User: How does a nanobody grip a surface where nonpolar helix faces sit among charged side chains? The target is a co-chaperone DjlA N-terminal domain-containing protein from Myxococcota.

The target sequence is: MDGSLRLLIGACIYVAFADRELDREERRVLVELIDKRVALPPGTVDRFIVEVLTEMALEEPLEWLREAAQDANLEATRDALVCAVEEARSHGVHQIERERVREVADALGFDAGDADALLGARG

The starting nanobody is: QVQLQESGGGLVQAGGSLRLSCAASGTTVYSNIVGWYRQAPGKEREFVAAIFPGGGTTYADSVKGRFTISRDNAKNTVYLQMNSLKPEDTAVYYCAVFRRSSLSRRPDVYWGQGTQVTVSS

Predicted complex (target, then binder):
């Protein structure tokens, strides 16, 4: 699994767990967000979701994100943050989702203003 | 409290079959990702198969086509049907359920105690 993809999946999982379990609809949303950014063989996205989920469950999630960001370039970290914002919007952007996106932004080397601008942006 | 009980392991000749079971309590297998992992002596625990809410499945390349994960919601149990077994499949097999931790609102994983599978040549 490519380091950029690993980071993107982890950022989205971190936000997804803010207020709900990874149910059928949430899995569908995650797969869609990943598929539109990378082309992968059928079933590969699901395997990577489980692999990242396992790693994050065994470690401190924000430390995990910081380590994953070290293996990614600036474009990849920006894409991961944008993906996390899109994940947050699928829940409706409440206080908890906004807080999680800010935490992702911090772990990836962005400031809270970058997170807030993306969350407030239309489309 | 989530508890997982694996069963169905044992000694089998190469080419044989076994079915592992993972009975869950304190959670439902229908609404969570449930996976099978294995650990051979001196090696790290590795992914084998998982089943998602809604029934989607994924497999490690090394077992694809030979192993099938399934679940029985009425029994709250997940199965791993293992066919065409090889000596390389020898390991302790663990069931895992992935849950959201309500305290930290982050991914959490619960493990069973494992069941030994030994494939003789």
């Amino acid at each position: 699994m490519d380091g950029s993809l690993r980071l993107l999946i982890g950022a989205c999982i971190y936000v997804a767990f803010a207020d709900r379990e990874l149910d059928r609809e949430e899995r569908r949303v995650l797969v869609e967000l990943i598929d539109k950014r990378v082309a992968l063989p059928p079933g590969t996205v699901d395997r990577f979701i489980v692999e990242v989920l396992t790693e994050m469950a065994l470690e401190e999630p924000l430390e995990w994100l910081r380590e994953a960001a070290q293996d990614a370039n600036l474009e990849a970290t920006r894409d991961a943050l944008v993906c996390a914002v899109e994940e947050a919007r699928s829940h409706g952007v409440h206080q908890i989702e906004r807080e999680r996106v800010r935490e992702v932004a911090d772990a990836l080397g962005f400031d809270a203003g970058d997170a807030d601008a993306l969350l407030g942006a239309r489309g | 409290q989530v508890q997982l009980q694996e069963s169905g392991g044992g000694l089998v000749q190469a080419g044989g079959s076994l079915r592992l079971s993972c009975a869950a309590s304190g959670t439902t297998v229908y609404s969570n990702i449930v996976g099978w992992y294995r650990q051979a002596p001196g090696k790290e625990r590795e992914f084998v198969a998982a089943i998602f809410p809604g029934g989607g499945t994924t497999y490690a390349d090394s077992v694809k086509g030979r192993f099938t994960i399934s679940r029985d919601n009425a029994k709250n149990t997940v199965y791993l049907q293992m066919n065409s077994l090889k000596p390389e499949d020898t390991a302790v097999y663990y069931c895992a359920v992935f849950r959201r931790s309500s305290l930290s609102r982050r991914p959490d994983v619960y493990w069973g105690q494992g069941t030994q599978v030994t494939v003789s040549s």

Model: It has to cover the nonpolar parts without burying charges that have no partner. Here the target's Phe17, Val50 and Leu53 offer packing surface, bordered by acidic residues such as Glu21 and Asp46 and basic ones such as Arg27 and Arg47. All the structures and binding outcomes that follow come from computation, not measurement. Numbering runs sequentially along each chain, rather than by an antibody scheme. Each step tests a swap on the template, the best design so far.

User: The binder's Pro107, in CDR3, rests against the target's Phe17 and Leu53. What does P107T do?

Model: It is predicted to bind far worse, so proline stays. The variant has no reliable pose from which to read contacts. Threonine may suit this spot poorly because it brings a hydroxyl to a nonpolar patch.

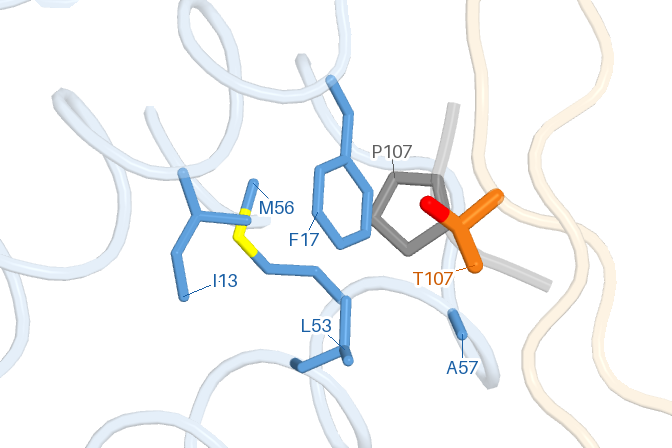
P107T is shown near the target's Phe17 and Leu53, with the old side chain gray, the new one orange and target residues blue. The close-ups each come from a single predicted structure, whose polar contacts are dashed; some don't hold up in repeat predictions, and the text doesn't count them.

User: And P107S, replacing the same proline with something smaller?

Model: The predicted effect is strongly negative, and the template is unchanged. Again the binder's placement is uncertain. Serine probably offers too little nonpolar surface to cover the target's Phe17 and Leu53.

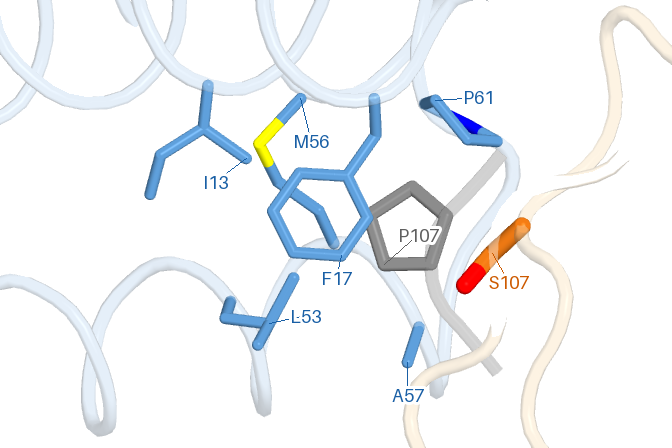
P107S is shown with the target's Phe17, Leu53 and Ala57.

User: In CDR2, the binder's Thr58 hydrogen-bonds to the backbone of the target's Gly43 and lies against Asp46 and Arg47. How does T58H fare?

Model: It underperforms badly in silico and is dropped. No dependable pose emerges, so I can only infer that a ring fits poorly where a short hydroxyl-bearing side chain meets the target's backbone.

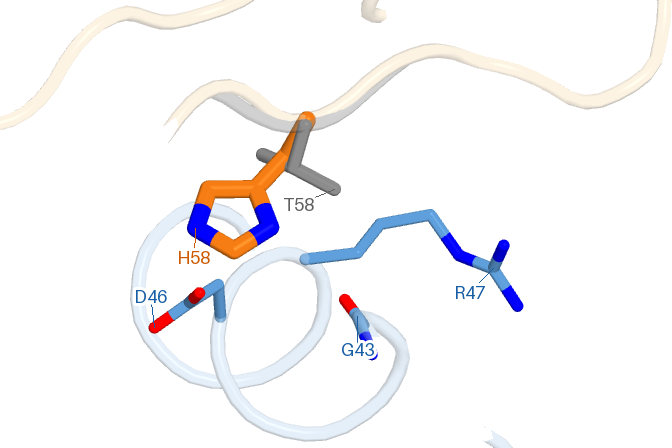
T58H is shown by the target's Gly43, Asp46 and Arg47, with the variant laid onto the earlier design's pose.

User: The binder's Gly56, also in CDR2, has no consistent contact with the target. What about G56V?

Model: This swap is predicted to strengthen binding, and it enters the template. Val56 packs against the target's Arg27, and the binder's Phe52 now reaches Ile49, although a few CDR3 contacts fade. Arginine has a hydrocarbon stem beneath its charged tip, which plausibly gives valine a surface that glycine cannot reach.

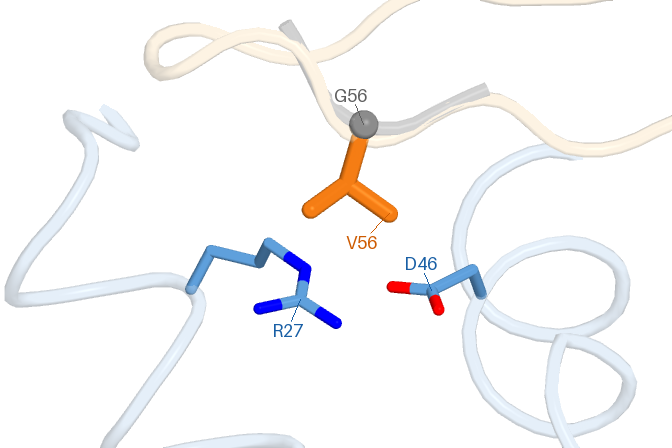
G56V is shown with the target's Arg27 and Asp46.

User: Nearby, the binder's Pro53 touches the target's Asp23. What happens with P53L?

Model: The variant is predicted to bind worse, so Pro53 remains. Leucine keeps the Asp23 contact and adds the target's Leu22, so the contacts don't explain the decline. Proline may help hold the CDR2 turn in shape.

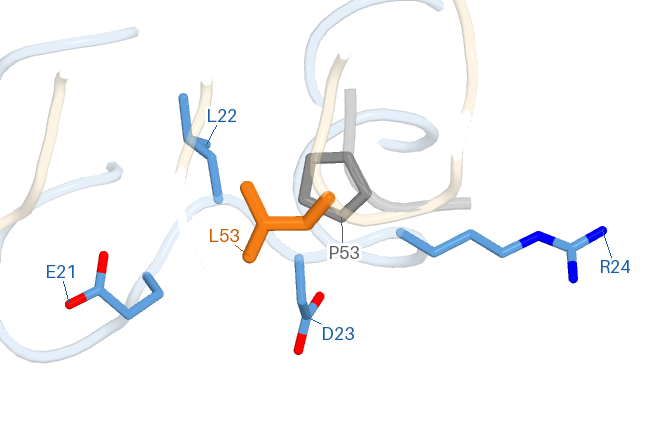
P53L is shown beside the target's Leu22 and Asp23.

User: In this template, the binder's Pro107 covers the target's Ala57 as well as Phe17 and Leu53. What does P107K do?

Model: It is predicted to weaken binding greatly and is discarded. Lys107 finds no lasting contact. The binder's Arg100 also loses its backbone hydrogen bond to the target's Glu21, and the binder's Arg106 leaves the target's Pro61. A charged tip is costly to bury, which likely keeps lysine off the patch and disturbs the loop.

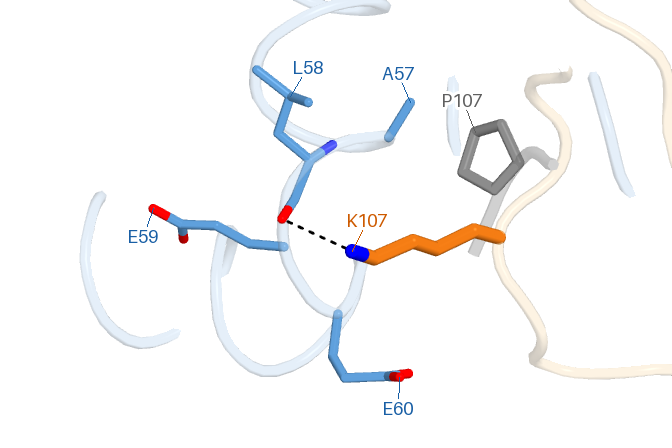
P107K is shown near the target's Ala57, Leu58, Glu59 and Glu60, with the old binder laid onto the new pose.

User: The binder's Arg100, in CDR3, hydrogen-bonds to the backbone of the target's Phe17 and Ala18, and packs against Phe17, Asp19 and Arg20. Its own backbone bonds to Glu21. How does R100S compare?

Model: Predicted binding is about the same, and the template keeps arginine. Serine retains the Phe17 packing and the backbone bond to Glu21, while small gains elsewhere, such as the binder's Phe52 meeting the target's Leu22, may offset the losses. The long side chain seems less important than its contacts suggest.

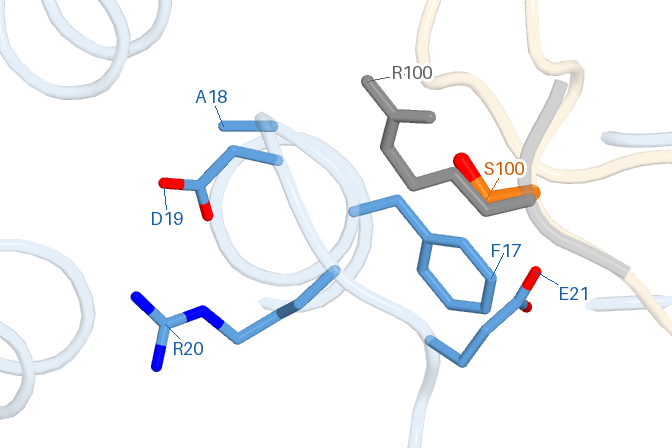
R100S is shown along the target's stretch from Phe17 to Glu21.

User: In CDR1, the binder's Asn32 only grazes the target's Glu21. What about N32H?

Model: It outperforms the template in silico and is carried forward. His32 both packs against Glu21 and hydrogen-bonds to it. The larger ring probably bridges a gap that asparagine leaves, bringing a donor to the acidic residue.

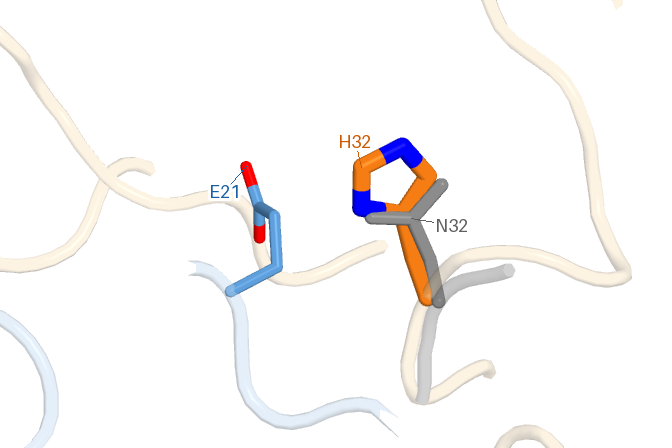
N32H is shown with the target's Glu21.

User: The binder's Arg99 in CDR3 starts out in a salt bridge with the target's Glu21, but now just brushes it and Phe17. What does R99S do?

Model: There is little predicted change, so Arg99 stays. Ser99 hydrogen-bonds to Glu21, while the binder's His32 loses its hold on that residue. It looks like one partner being traded for another.

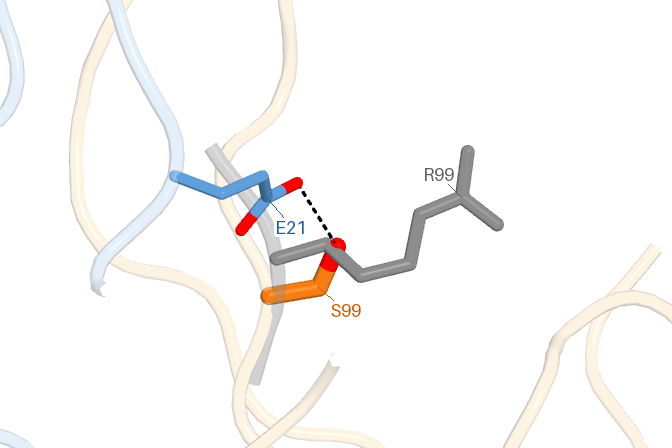
R99S is shown with the target's Glu21.

User: Further along CDR3, the binder's Ser104 makes only glancing contact with the target's own Arg100. And S104T?

Model: The predicted effect is neutral, and the swap isn't kept. Threonine is just as peripheral, so its extra methyl probably has nothing to cover. The bond from the binder's His32 to the target's Glu21 drops out without evident cost.

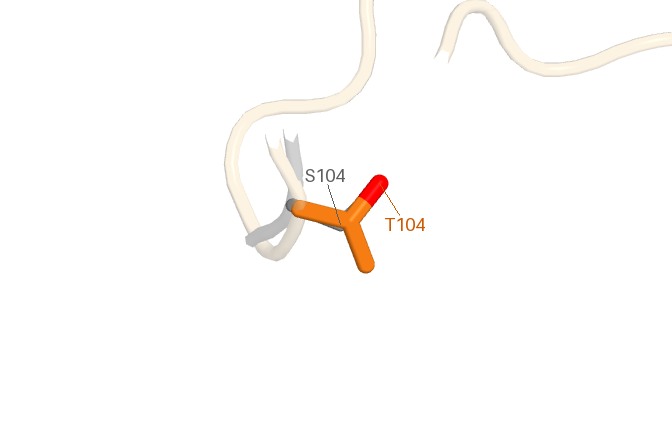
S104T is shown with no target residue close enough to be drawn.

User: The binder's Thr58 now hydrogen-bonds to the backbone of the target's Gly43 and Arg47, still packing against Asp46 and Arg47. How does T58N fare?

Model: It is predicted to bind much worse, leaving threonine in place. Asparagine keeps the packing and the Gly43 bond but loses the one to Arg47, and the binder's His32 and Phe98 each give up a contact. Those changes seem small for such a drop. Taken with the histidine result, it suggests that the site needs threonine's compact, branched shape as well as a polar group.

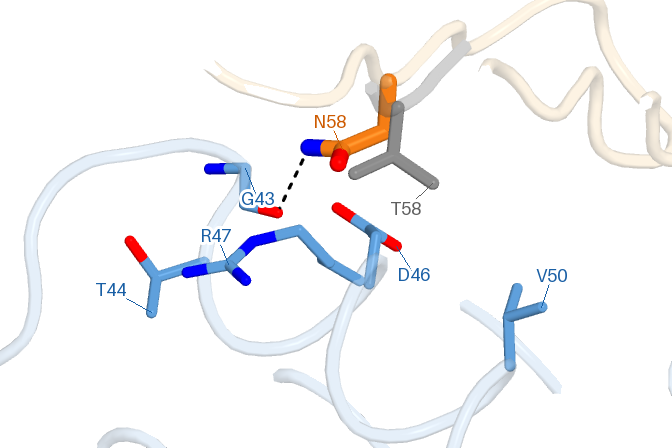
T58N is shown with the target's Gly43, Asp46, Arg47 and Val50.

User: The binder's Ala50, in CDR2, sits against the target's Val50. What happens with A50S?

Model: This swap is predicted to weaken binding and is set aside. Serine still touches the valine, while the binder's Phe98 loses the target's Ala57. The likely cost is a hydroxyl shielded from water beside a side chain that cannot hydrogen-bond.

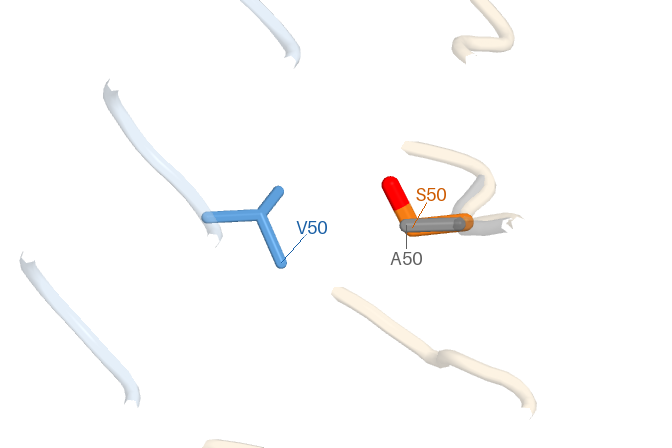
A50S is shown against the target's Val50.

User: The binder's Gly54, in CDR2, hardly reaches the target's Arg24. What about G54E?

Model: It performs on a par with the template in silico, so glycine remains. Glu54 packs against the target's Arg24 and Arg27 and forms a salt bridge with the latter. Water competes well for charges at an interface's edge, which may be why the pairing brings no clear gain.

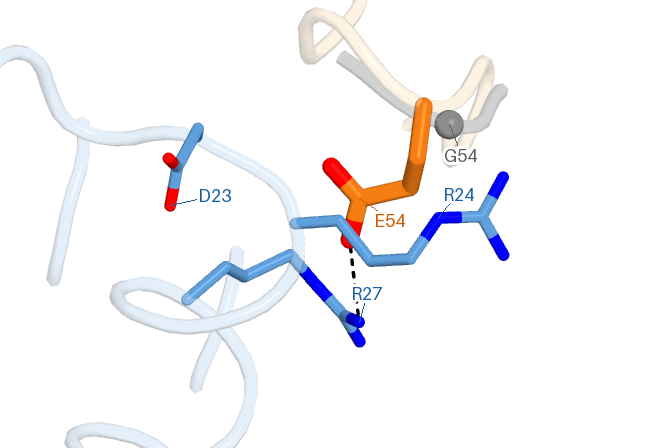
G54E is shown with the target's Arg24 and Arg27.

User: Back at the binder's Pro107, lying on the target's Phe17, Leu53 and Ala57, what does P107W do?

Model: Binding is predicted to stay about level, and proline is retained. Tryptophan covers the same residues plus the target's Ile13 and Met56, while the binder's Arg105 lets go of Tyr14 and its Phe98 leaves Ala57. Given the threonine, serine and lysine results, the patch seems to need nonpolar cover more than proline's rigidity.

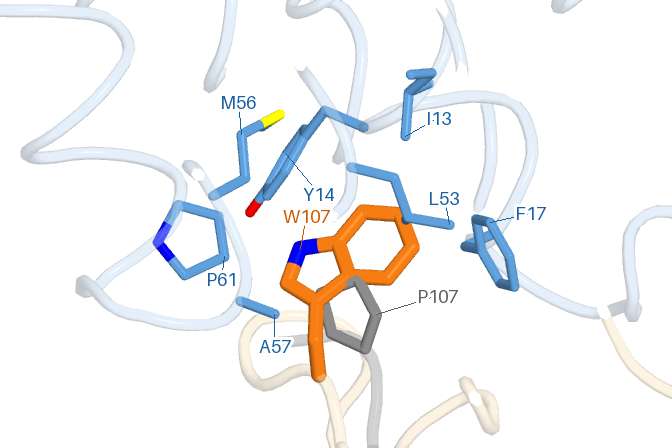
P107W is shown with the target's Ile13, Phe17, Leu53, Met56 and Ala57.

User: The binder's Arg105, in CDR3, hydrogen-bonds to the target's Tyr14, forms a salt bridge with Glu103, and packs against both and against the like-charged Arg100. How does R105G compare?

Model: The predicted effect is positive, and this becomes the template. The side-chain contacts vanish, as do a few elsewhere, including a salt bridge from the binder's Asp61 to the target's Arg47. But the binder's Gly105 and Ser104 both make backbone hydrogen bonds to the target's Arg100. Removing the repulsion, perhaps helped by glycine's flexibility, may let the loop settle there.

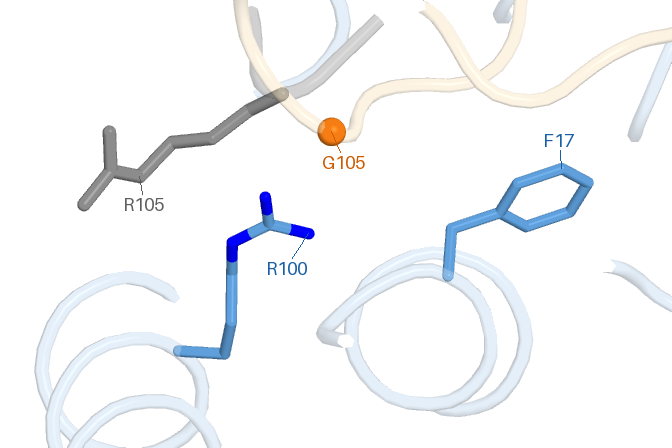
R105G is shown with the target's Phe17 and Arg100, with the old binder laid onto the new pose.

User: The binder's Arg99 still only skims the target's Phe17 and Glu21. What about R99K?

Model: Predicted binding hardly moves, so the swap isn't adopted. Lysine is equally marginal, though the binder's Phe47 gains the target's Glu51 and its Asp61 pairs with Arg47 again. As with serine, the position appears tolerant.

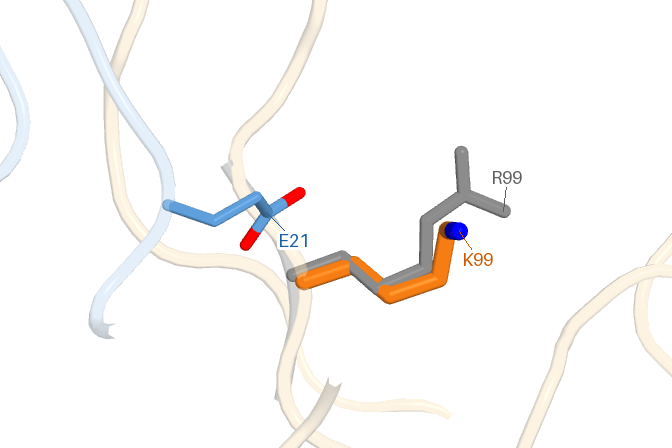
R99K is shown with the target's Glu21.

User: Which design comes out best overall?

Model: The one carrying N32H, G56V and R105G. It is predicted to bind far better than the start, with a confidently modelled interface.

Its sequence is: QVQLQESGGGLVQAGGSLRLSCAASGTTVYSHIVGWYRQAPGKEREFVAAIFPGGVTTYADSVKGRFTISRDNAKNTVYLQMNSLKPEDTAVYYCAVFRRSSLSGRPDVYWGQGTQVTVSS

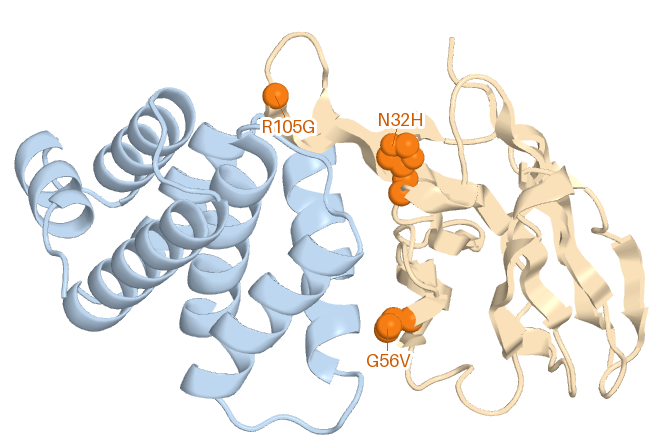
The final complex is shown with the target pale blue, the binder pale orange and the side chains that differ from the start as orange spheres.

User: So what does this target want from a binder?

Model: The predictions favor nonpolar cover over its helix faces. The binder's Phe47, Ala50, Phe52 and Phe98 surround the target's Val50, and Tyr37 hydrogen-bonds to the target's Thr54, though of these only Ala50 is tested. Binder position 107 needs a nonpolar ring, proline or tryptophan, over the target's Phe17 and Leu53.

Around that core, they favor threonine at binder position 58 against the target's backbone, proline at 53, valine at 56 against the target's Arg27, histidine at 32 beside Glu21, and glycine at 105 by the target's Arg100. Binder positions 54, 99, 100 and 104 tolerate the swaps tried.

They argue against small polar or charged side chains on the nonpolar patches, larger replacements for the binder's Thr58, and a positive charge crowding the target's Arg100. Extra contacts alone, even a salt bridge, do not assure better predicted binding.